The starting design is a 125-residue nanobody that sits against the strands of an integrase DNA-binding domain-containing protein from Helicobacter sp. 13S00482-2.

Target sequence: MTELEIKNAKPKEKDYFLSDIKGLRLLVHHLGYKYWQYRYTHQKRRKLINLGSYPHVSLLQARKKALEYQELILNH

Starting nanobody: DVQLVESGGGLVQPGGSLRLSCAASGRSFSELDLGWFRQAPGKEREFVVAINSDDWEEDAVSLEGRFTISRDNAKNTVYLQINSLRPEDTAVYYCASLSDFHAIFPRPNLGVAYWGQGTLVTVSS

Predicted starting complex, target first:
Amino acid sequence: MTELEIKNAKPKEKDYFLSDIKGLRLLVHHLGYKYWQYRYTHQKRRKLINLGSYPHVSLLQARKKALEYQELILNH
Amino acid sequence: DVQLVESGGGLVQPGGSLRLSCAASGRSFSELDLGWFRQAPGKEREFVVAINSDDWEEDAVSLEGRFTISRDNAKNTVYLQINSLRPEDTAVYYCASLSDFHAIFPRPNLGVAYWGQGTLVTVSS
């Protein structure tokens, strides 16, 4: 995804998501909030980590955080 | 409407483990989104961990994975497993049903529908 796509993402009646690199997505909340989420499976459990709010956490920062979590999960 | 009753609190030593239970009454338990929160003395109530009806789990990053949520739909019960207990984990722990699973971080009050009465966990030597 691009910063422009994120800026232009408008809230809808239901929450929706913009996908990026593996595991990383942006939640576009129906009330207008935008949160970075990282999703993974560990020991057959579905895990979700909130990486912070857009725009305080930029797309580049969110990608960095997601890659750091991906590294940690692969080593465990 | 949903009623929630926590149990399992008590006095534990640092490094110990404890499992809290929350019995939910009402219809459609398997469709509920559920969470655990806590309030330490003199602090605001804070998010600990949640599970939605699709079994996606979200936990507070600051708690370093020491808290695990699970649910048993046959018993209408959600559990909180607390491991490697520390004195700073001393708090009243609350079960909650969630109206908006994705709204609880960083705004826990925005996403909660019903609160339980709480169960006290004390961690001291």

Numbering is sequential along each chain, with no antibody scheme. Every residue named here from position 54 upward is the binder's, and all lower numbers are the target's.

CDR2 meets a basic patch: W56 lies against target R39, R46 and K47, while E57 forms salt bridges with R45 and K47 and pairs its backbone with R46 and L48. CDR3 covers a more aromatic surface, with D100 at target H29, H102 at F17 and L27, P106 at Y35 and R107 at Y33. All structures and outcomes here are computed predictions, untested by experiment.

## Positions 106 and 107

Is the P106L+R107W mutant going to bind the target worse?

Result: No, it is predicted to bind about equally. Leucine takes over proline's contact with target Y35, and tryptophan stays against Y33 but lacks arginine's hydrogen bond to it. Binder F105 also reaches Y35. The starting design remains the current lead.

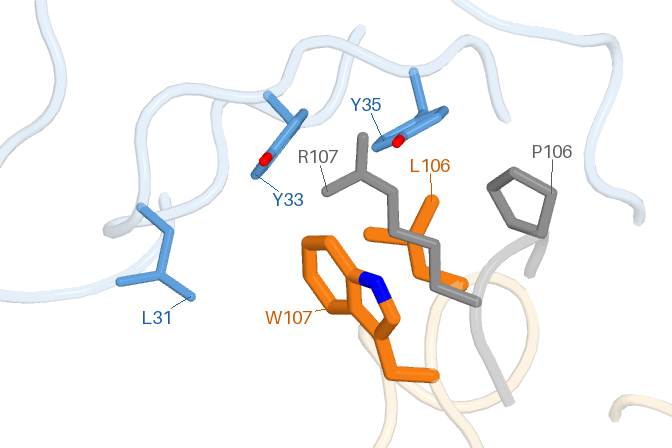
P106L+R107W beside target L31, Y33 and Y35, with old side chains in gray, new ones in orange and target residues in blue. Only one of the repeated predictions is pictured each time, with dashes for its possible hydrogen bonds; the text goes by what most predictions agree on, which may be fewer bonds.

## Positions 55 and 56

In which direction does D55R+W56Q shift affinity?

Result: Sharply downward, by prediction. Glutamine only grazes target R39, R46 and K47, whose long side chains support the broad tryptophan ring. Position 55 stays peripheral, though arginine brings positive charge near a basic patch. Farther off, binder H102 loses F17 and A103 gains H29. Losing the ring is a plausible cause.

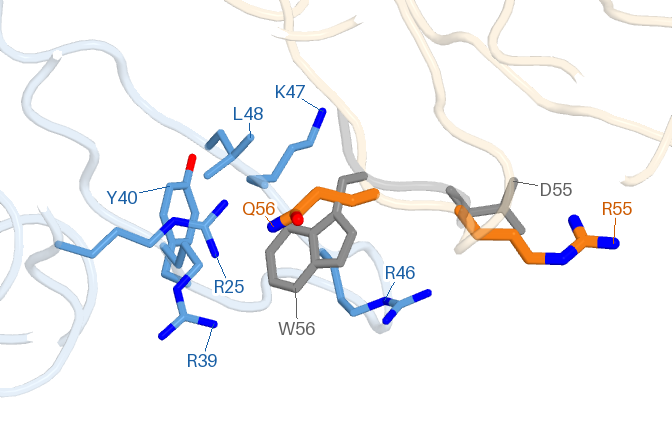
D55R+W56Q near target R39, R46, K47 and L48.

## Positions 102 and 106

How does H102L+P106Y alter the interaction?

Result: The modelled interaction is enhanced. L102 gives up histidine's hydrogen bond to target Q37, keeps the nonpolar F17 and L27, and adds D15. Y106 retains Y35, extends to N50 and G52, and hydrogen-bonds to the backbone of W36 and G52, which proline's side chain cannot do. Binder E58 also gains a hydrogen bond to N50. Either replacement could be responsible, and both enter the current lead.

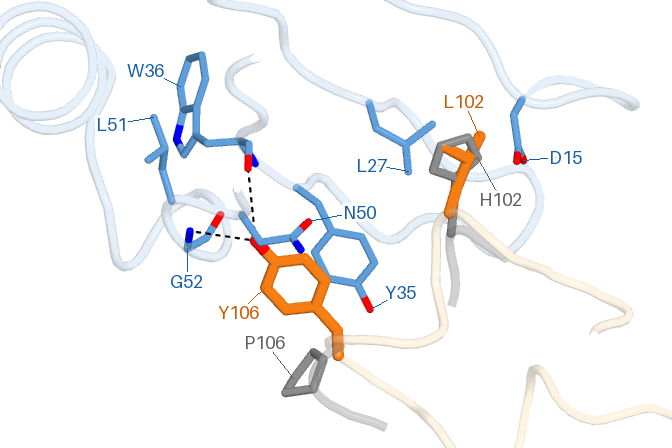
H102L+P106Y among target D15, L27, Y35, W36, N50 and G52.

## Positions 55 and 107

Will D55G+R107H bind worse than the current lead?

Result: No, predicted binding is about the same. Glycine, like aspartate, hardly engages target R46. H107 keeps the Y33 contact and both touches and hydrogen-bonds to Y35, without evident benefit. The mutant is set aside.

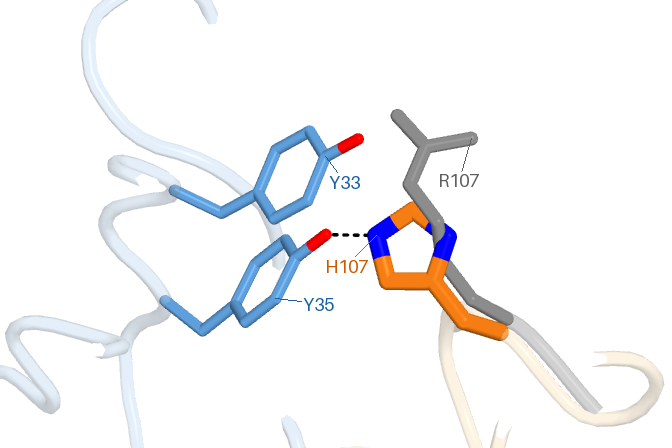
R107H beside target Y33 and Y35.

## Positions 57 and 110

Which way does E57L+L110D move affinity?

Result: Downward; predicted affinity drops steeply. The mutant cannot be placed reliably, so only the old contacts offer clues. Leucine cannot make E57's salt bridges to target R45 and K47, and aspartate puts a charge where L110 rests on the nonpolar L31. Either could be costly.

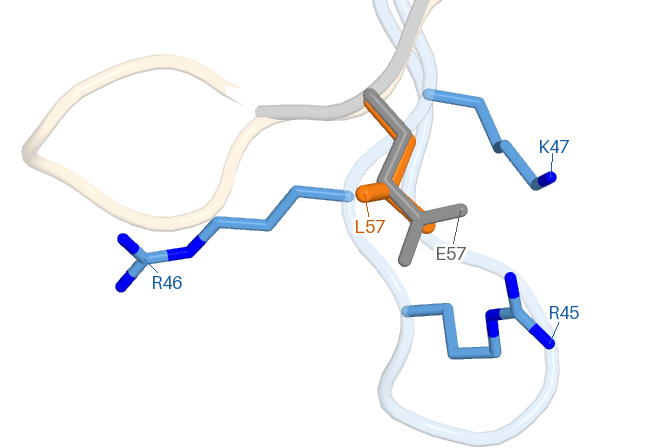
E57L laid onto the earlier design's pose, with target R45, R46 and K47.

## Positions 58 and 100

What does E58N+D100N do to the interaction?

Result: The computed interaction is diminished. N58 preserves the contact with target L48 and the hydrogen bond to N50. N100 removes a negative charge close to target D15 and still hydrogen-bonds to H29, but no longer sits snugly against it. Binder Y106 adds a hydrogen bond to the L51 backbone. The looser fit or the loss of acidic groups may outweigh any relief from repulsion.

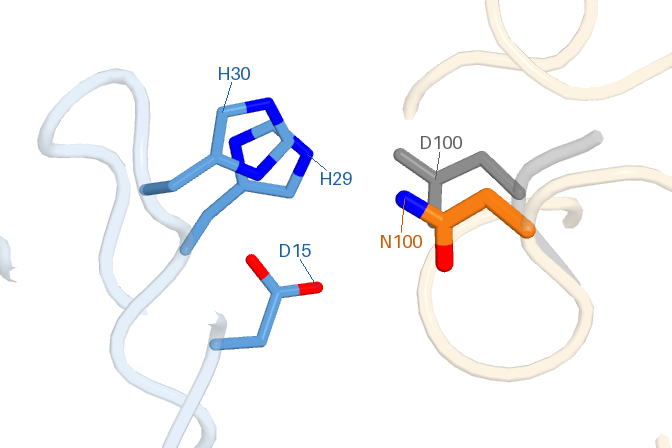
D100N near target D15, H29 and H30.

## Positions 100 and 110

Is D100L+L110M going to weaken binding?

Result: Yes, predicted binding is far worse, and no trustworthy arrangement emerges. Leucine cannot supply D100's side-chain hydrogen bonding at target H29. That looks more disruptive than exchanging nonpolar side chains beside L31, although the two effects are not separated.

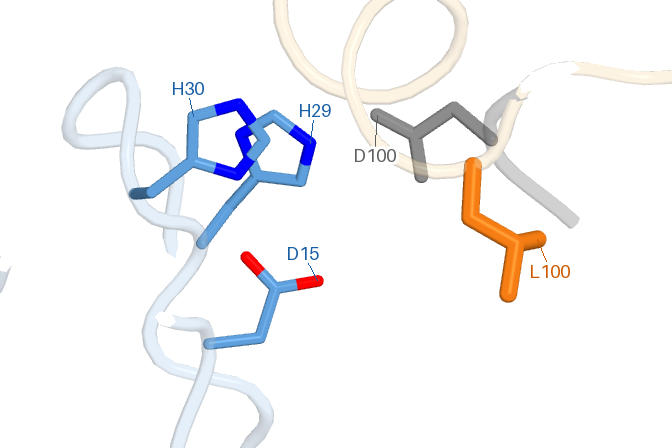
D100L overlaid on the earlier design's pose, with target D15, H29 and H30.

## Positions 55 and 103

In which direction does D55G+A103I shift affinity?

Result: Upward; affinity is expected to rise. Alanine scarcely reaches target H29 and Y35, whereas the larger isoleucine rests against both rings. Binder R107 also gains a hydrogen bond to Y35. G55 remains at the margin near R46, so better filling at 103 is the likelier explanation. Both replacements join H102L+P106Y in the current lead.

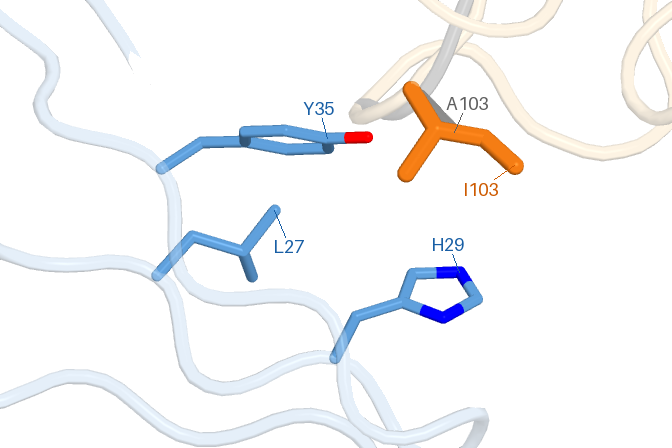
A103I beside target L27, H29 and Y35.

## Positions 57 and 58

How does E57D+E58L change the interaction?

Result: It is predicted to be diminished. D57 keeps the salt bridges and backbone pairing, while L58 stays on target L48 but loses the hydrogen bond to N50. Binder D59 picks up a salt bridge to K47 and backbone pairing with L48. Those gains apparently fail to offset the lost bond or the shorter reach at 57.

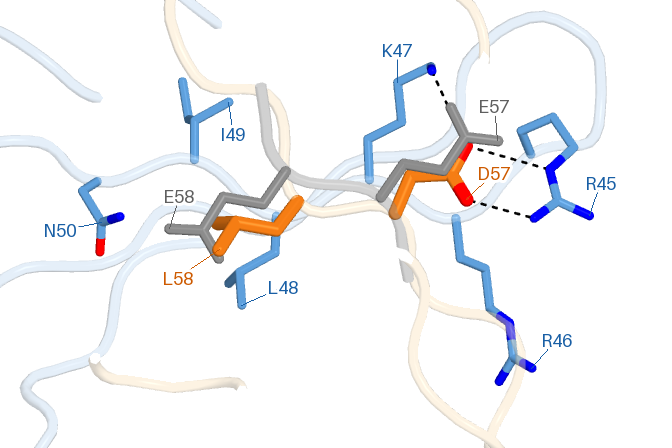
E57D+E58L along target R45, R46, K47, L48 and N50.

## Positions 57 and 110

Will E57D+L110I bind the target worse?

Result: Yes, modelled binding is worse. D57 again reproduces glutamate's contacts. L110 lies against target Y33 in the current lead, but isoleucine only brushes L31 and Y33. That loosening may matter, as may a cost of aspartate that the contacts do not reveal.

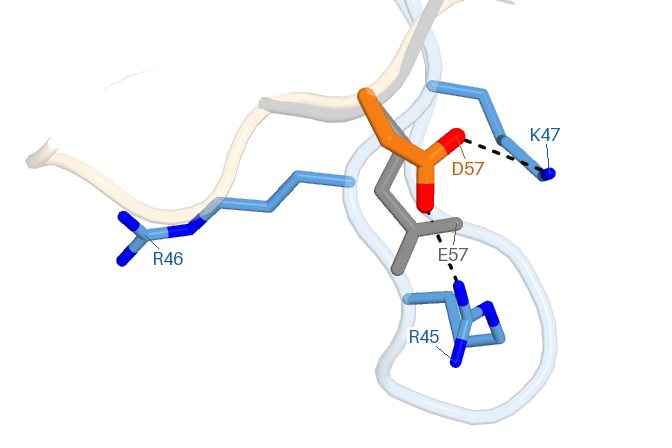
E57D beside target R45, R46 and K47.

## Positions 105 and 110

Which way does F105Q+L110I move affinity?

Result: Neither way; predicted affinity is about unchanged. Glutamine largely gives up phenylalanine's contact with target N50, while I110 this time settles against both L31 and Y33. Binder D59 gains a salt bridge to K47, and I103 reaches Y33. The ring at 105 seems dispensable, but the current lead stays.

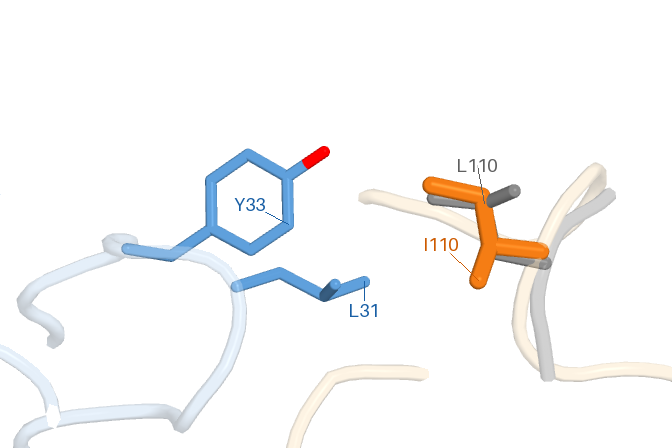
L110I beside target L31 and Y33.

## Positions 100 and 103

What does D100Y+I103L do to the interaction?

Result: The modelled interaction is greatly diminished. Y100 touches target H29 without aspartate's hydrogen bond, and L103 has no stable contact in place of isoleucine's with H29 and Y35. Binder L102 loses F17, and R107 loses Y33 and Y35. Although W56 gains L48 and D59 bridges to K47, the pattern suggests that much of CDR3 is unseated.

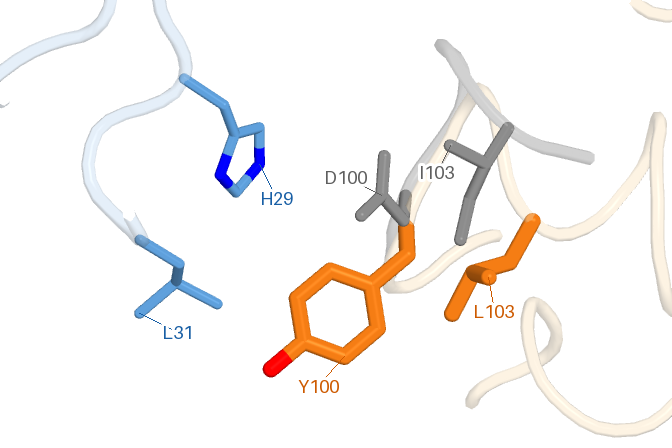
D100Y+I103L near target H29 and L31, with the old binder laid onto the new pose.

## Positions 54 and 106

Is D54N+Y106R going to bind worse?

Result: Yes, far worse by prediction, with no dependable placement on the target. D54's hydrogen bond to target R46 involves backbone, but its charge may also suit that basic patch. Arginine at 106 substitutes a flexible cation for the ring fitted against Y35, N50 and G52. Both are plausible liabilities.

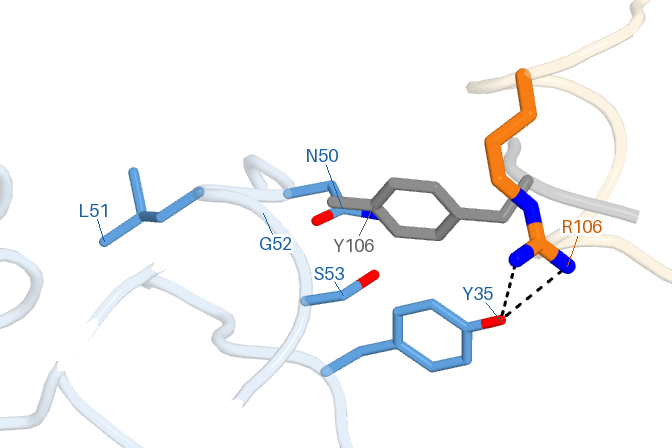
Y106R near target Y35, N50, L51, G52 and S53.

## Positions 57 and 102

In which direction does E57D+L102I shift affinity?

Result: Downward; computed affinity falls sharply, and the binding geometry is uncertain. Earlier E57D mutants keep their salt bridges to target R45 and K47 and suffer less. This hints that isoleucine, branching closer to the backbone, fits poorly where L102 meets D15, F17 and L27.

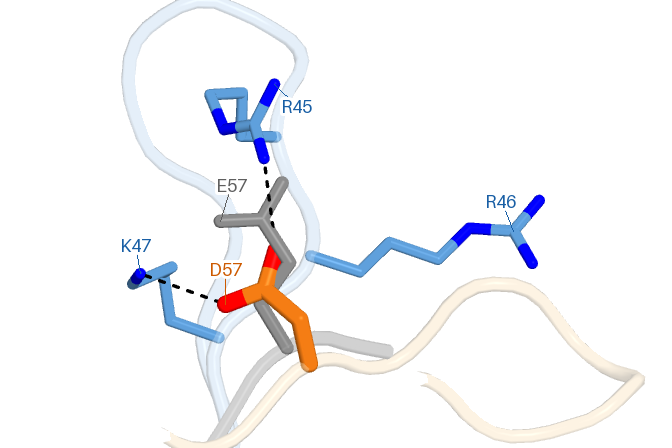
E57D with target R45, R46 and K47.

## Positions 105 and 107

How does F105I+R107K alter the interaction?

Result: It leaves the predicted interaction essentially unaltered. I105 maintains contact with target N50, and K107 stays on Y33 without arginine's hydrogen bond to Y35. Binder Y106 also loses its close fit against G52. These losses appear tolerable, and the current lead is retained.

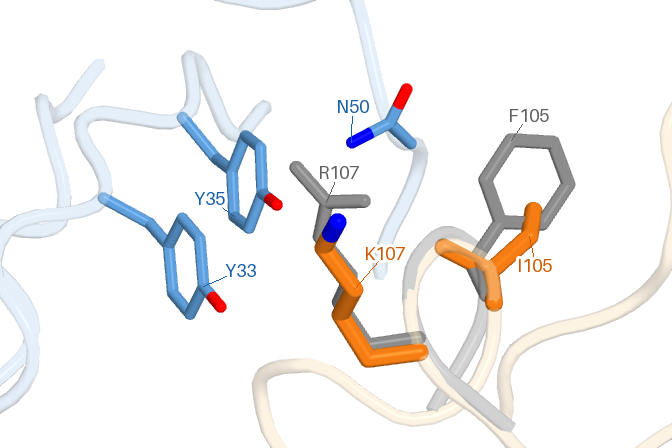
F105I+R107K beside target Y33, Y35 and N50.

## Positions 103 and 107

Will I103N+R107I weaken binding?

Result: Yes, binding is expected to be worse. N103 still touches target H29 and Y35 and adds a hydrogen bond to Y35, while I107 keeps Y33 but loses arginine's bond to Y35. Tucking a polar amide against these rings may cost more in lost hydration than its new bond repays.

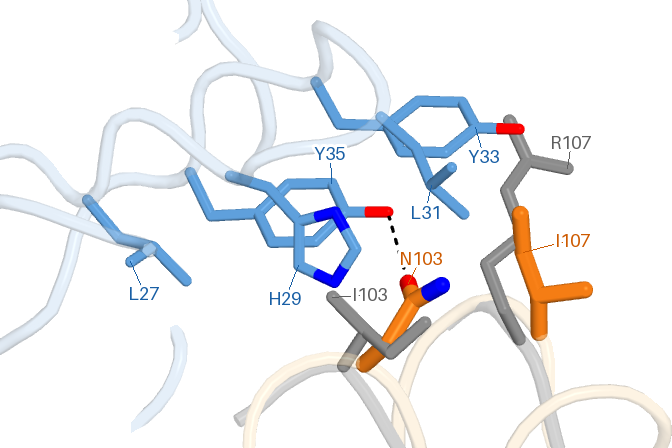
I103N+R107I among target L27, H29, L31, Y33 and Y35.

## Positions 103 and 107 again

Which way does I103L+R107N move affinity?

Result: Downward; predicted affinity drops. Leucine keeps target Y35 but trades H29 for Y33. The short N107 only skims Y33 and loses the hydrogen bond to Y35. Shape at 103 and reach at 107 may both contribute.

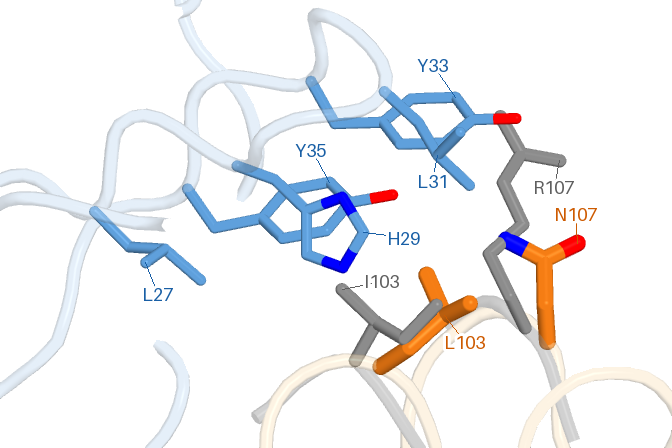
I103L+R107N among target L27, H29, L31, Y33 and Y35.

## Positions 100 and 105

What does D100H+F105N do to the interaction?

Result: The computed interaction is greatly diminished. H100 loses aspartate's hydrogen bond and merely grazes target H29, H30 and L31. N105 makes little contact with N50, while binder L102 gains a backbone hydrogen bond to Q37. Since other mutants tolerate glutamine or isoleucine at 105, position 100 is the stronger suspect.

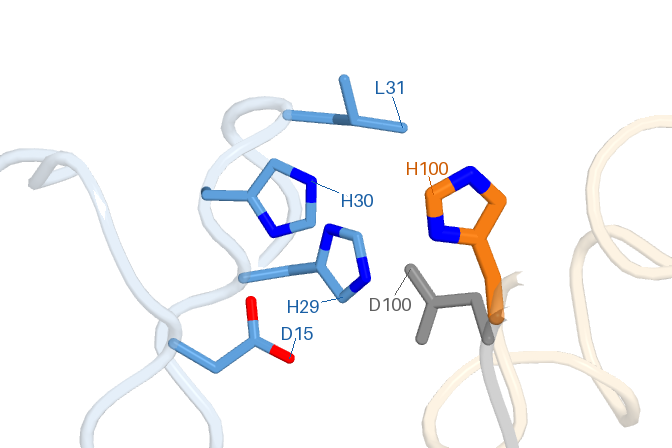
D100H near target D15, H29, H30 and L31.

## What this target wants

The best design carries D55G+H102L+A103I+P106Y. It is predicted to bind far better than the start, with a confidently modelled interface.

Final sequence: DVQLVESGGGLVQPGGSLRLSCAASGRSFSELDLGWFRQAPGKEREFVVAINSDGWEEDAVSLEGRFTISRDNAKNTVYLQINSLRPEDTAVYYCASLSDFLIIFYRPNLGVAYWGQGTLVTVSS

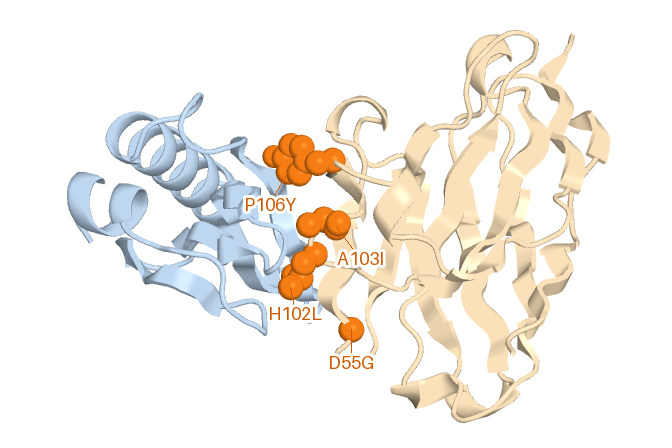
The whole final complex, with the target in pale blue, the binder in pale orange and side chains that differ from the start as orange spheres.

Against the target's basic patch, the predictions favor a broad aromatic ring and acidic side chains in CDR2. W56 covers R39, R46 and K47, E57 bridges to R45 and K47 while pairing with the strand, and D54 and E58 add hydrogen bonds nearby.

In CDR3, they favor aspartate at 100 for target H29, despite the neighboring negative charge of D15. They also favor leucine at 102 against F17 and L27, isoleucine at 103 against H29 and Y35, and tyrosine at 106 to span Y35 and the backbone at G52. Positions 105 and 107 look more permissive, particularly if 107 remains long or aromatic enough to cover Y33. Position 55 needs no side chain, and 110 appears best kept nonpolar.

Because replacements come in pairs, these individual preferences are inferences. Still, the predictions argue against removing the ring at 56, shortening or neutralizing E57, replacing D100, or putting charge at 106 or 110. They also caution against treating leucine and isoleucine as interchangeable at 102 and 103, where shape seems to matter alongside hydrophobicity.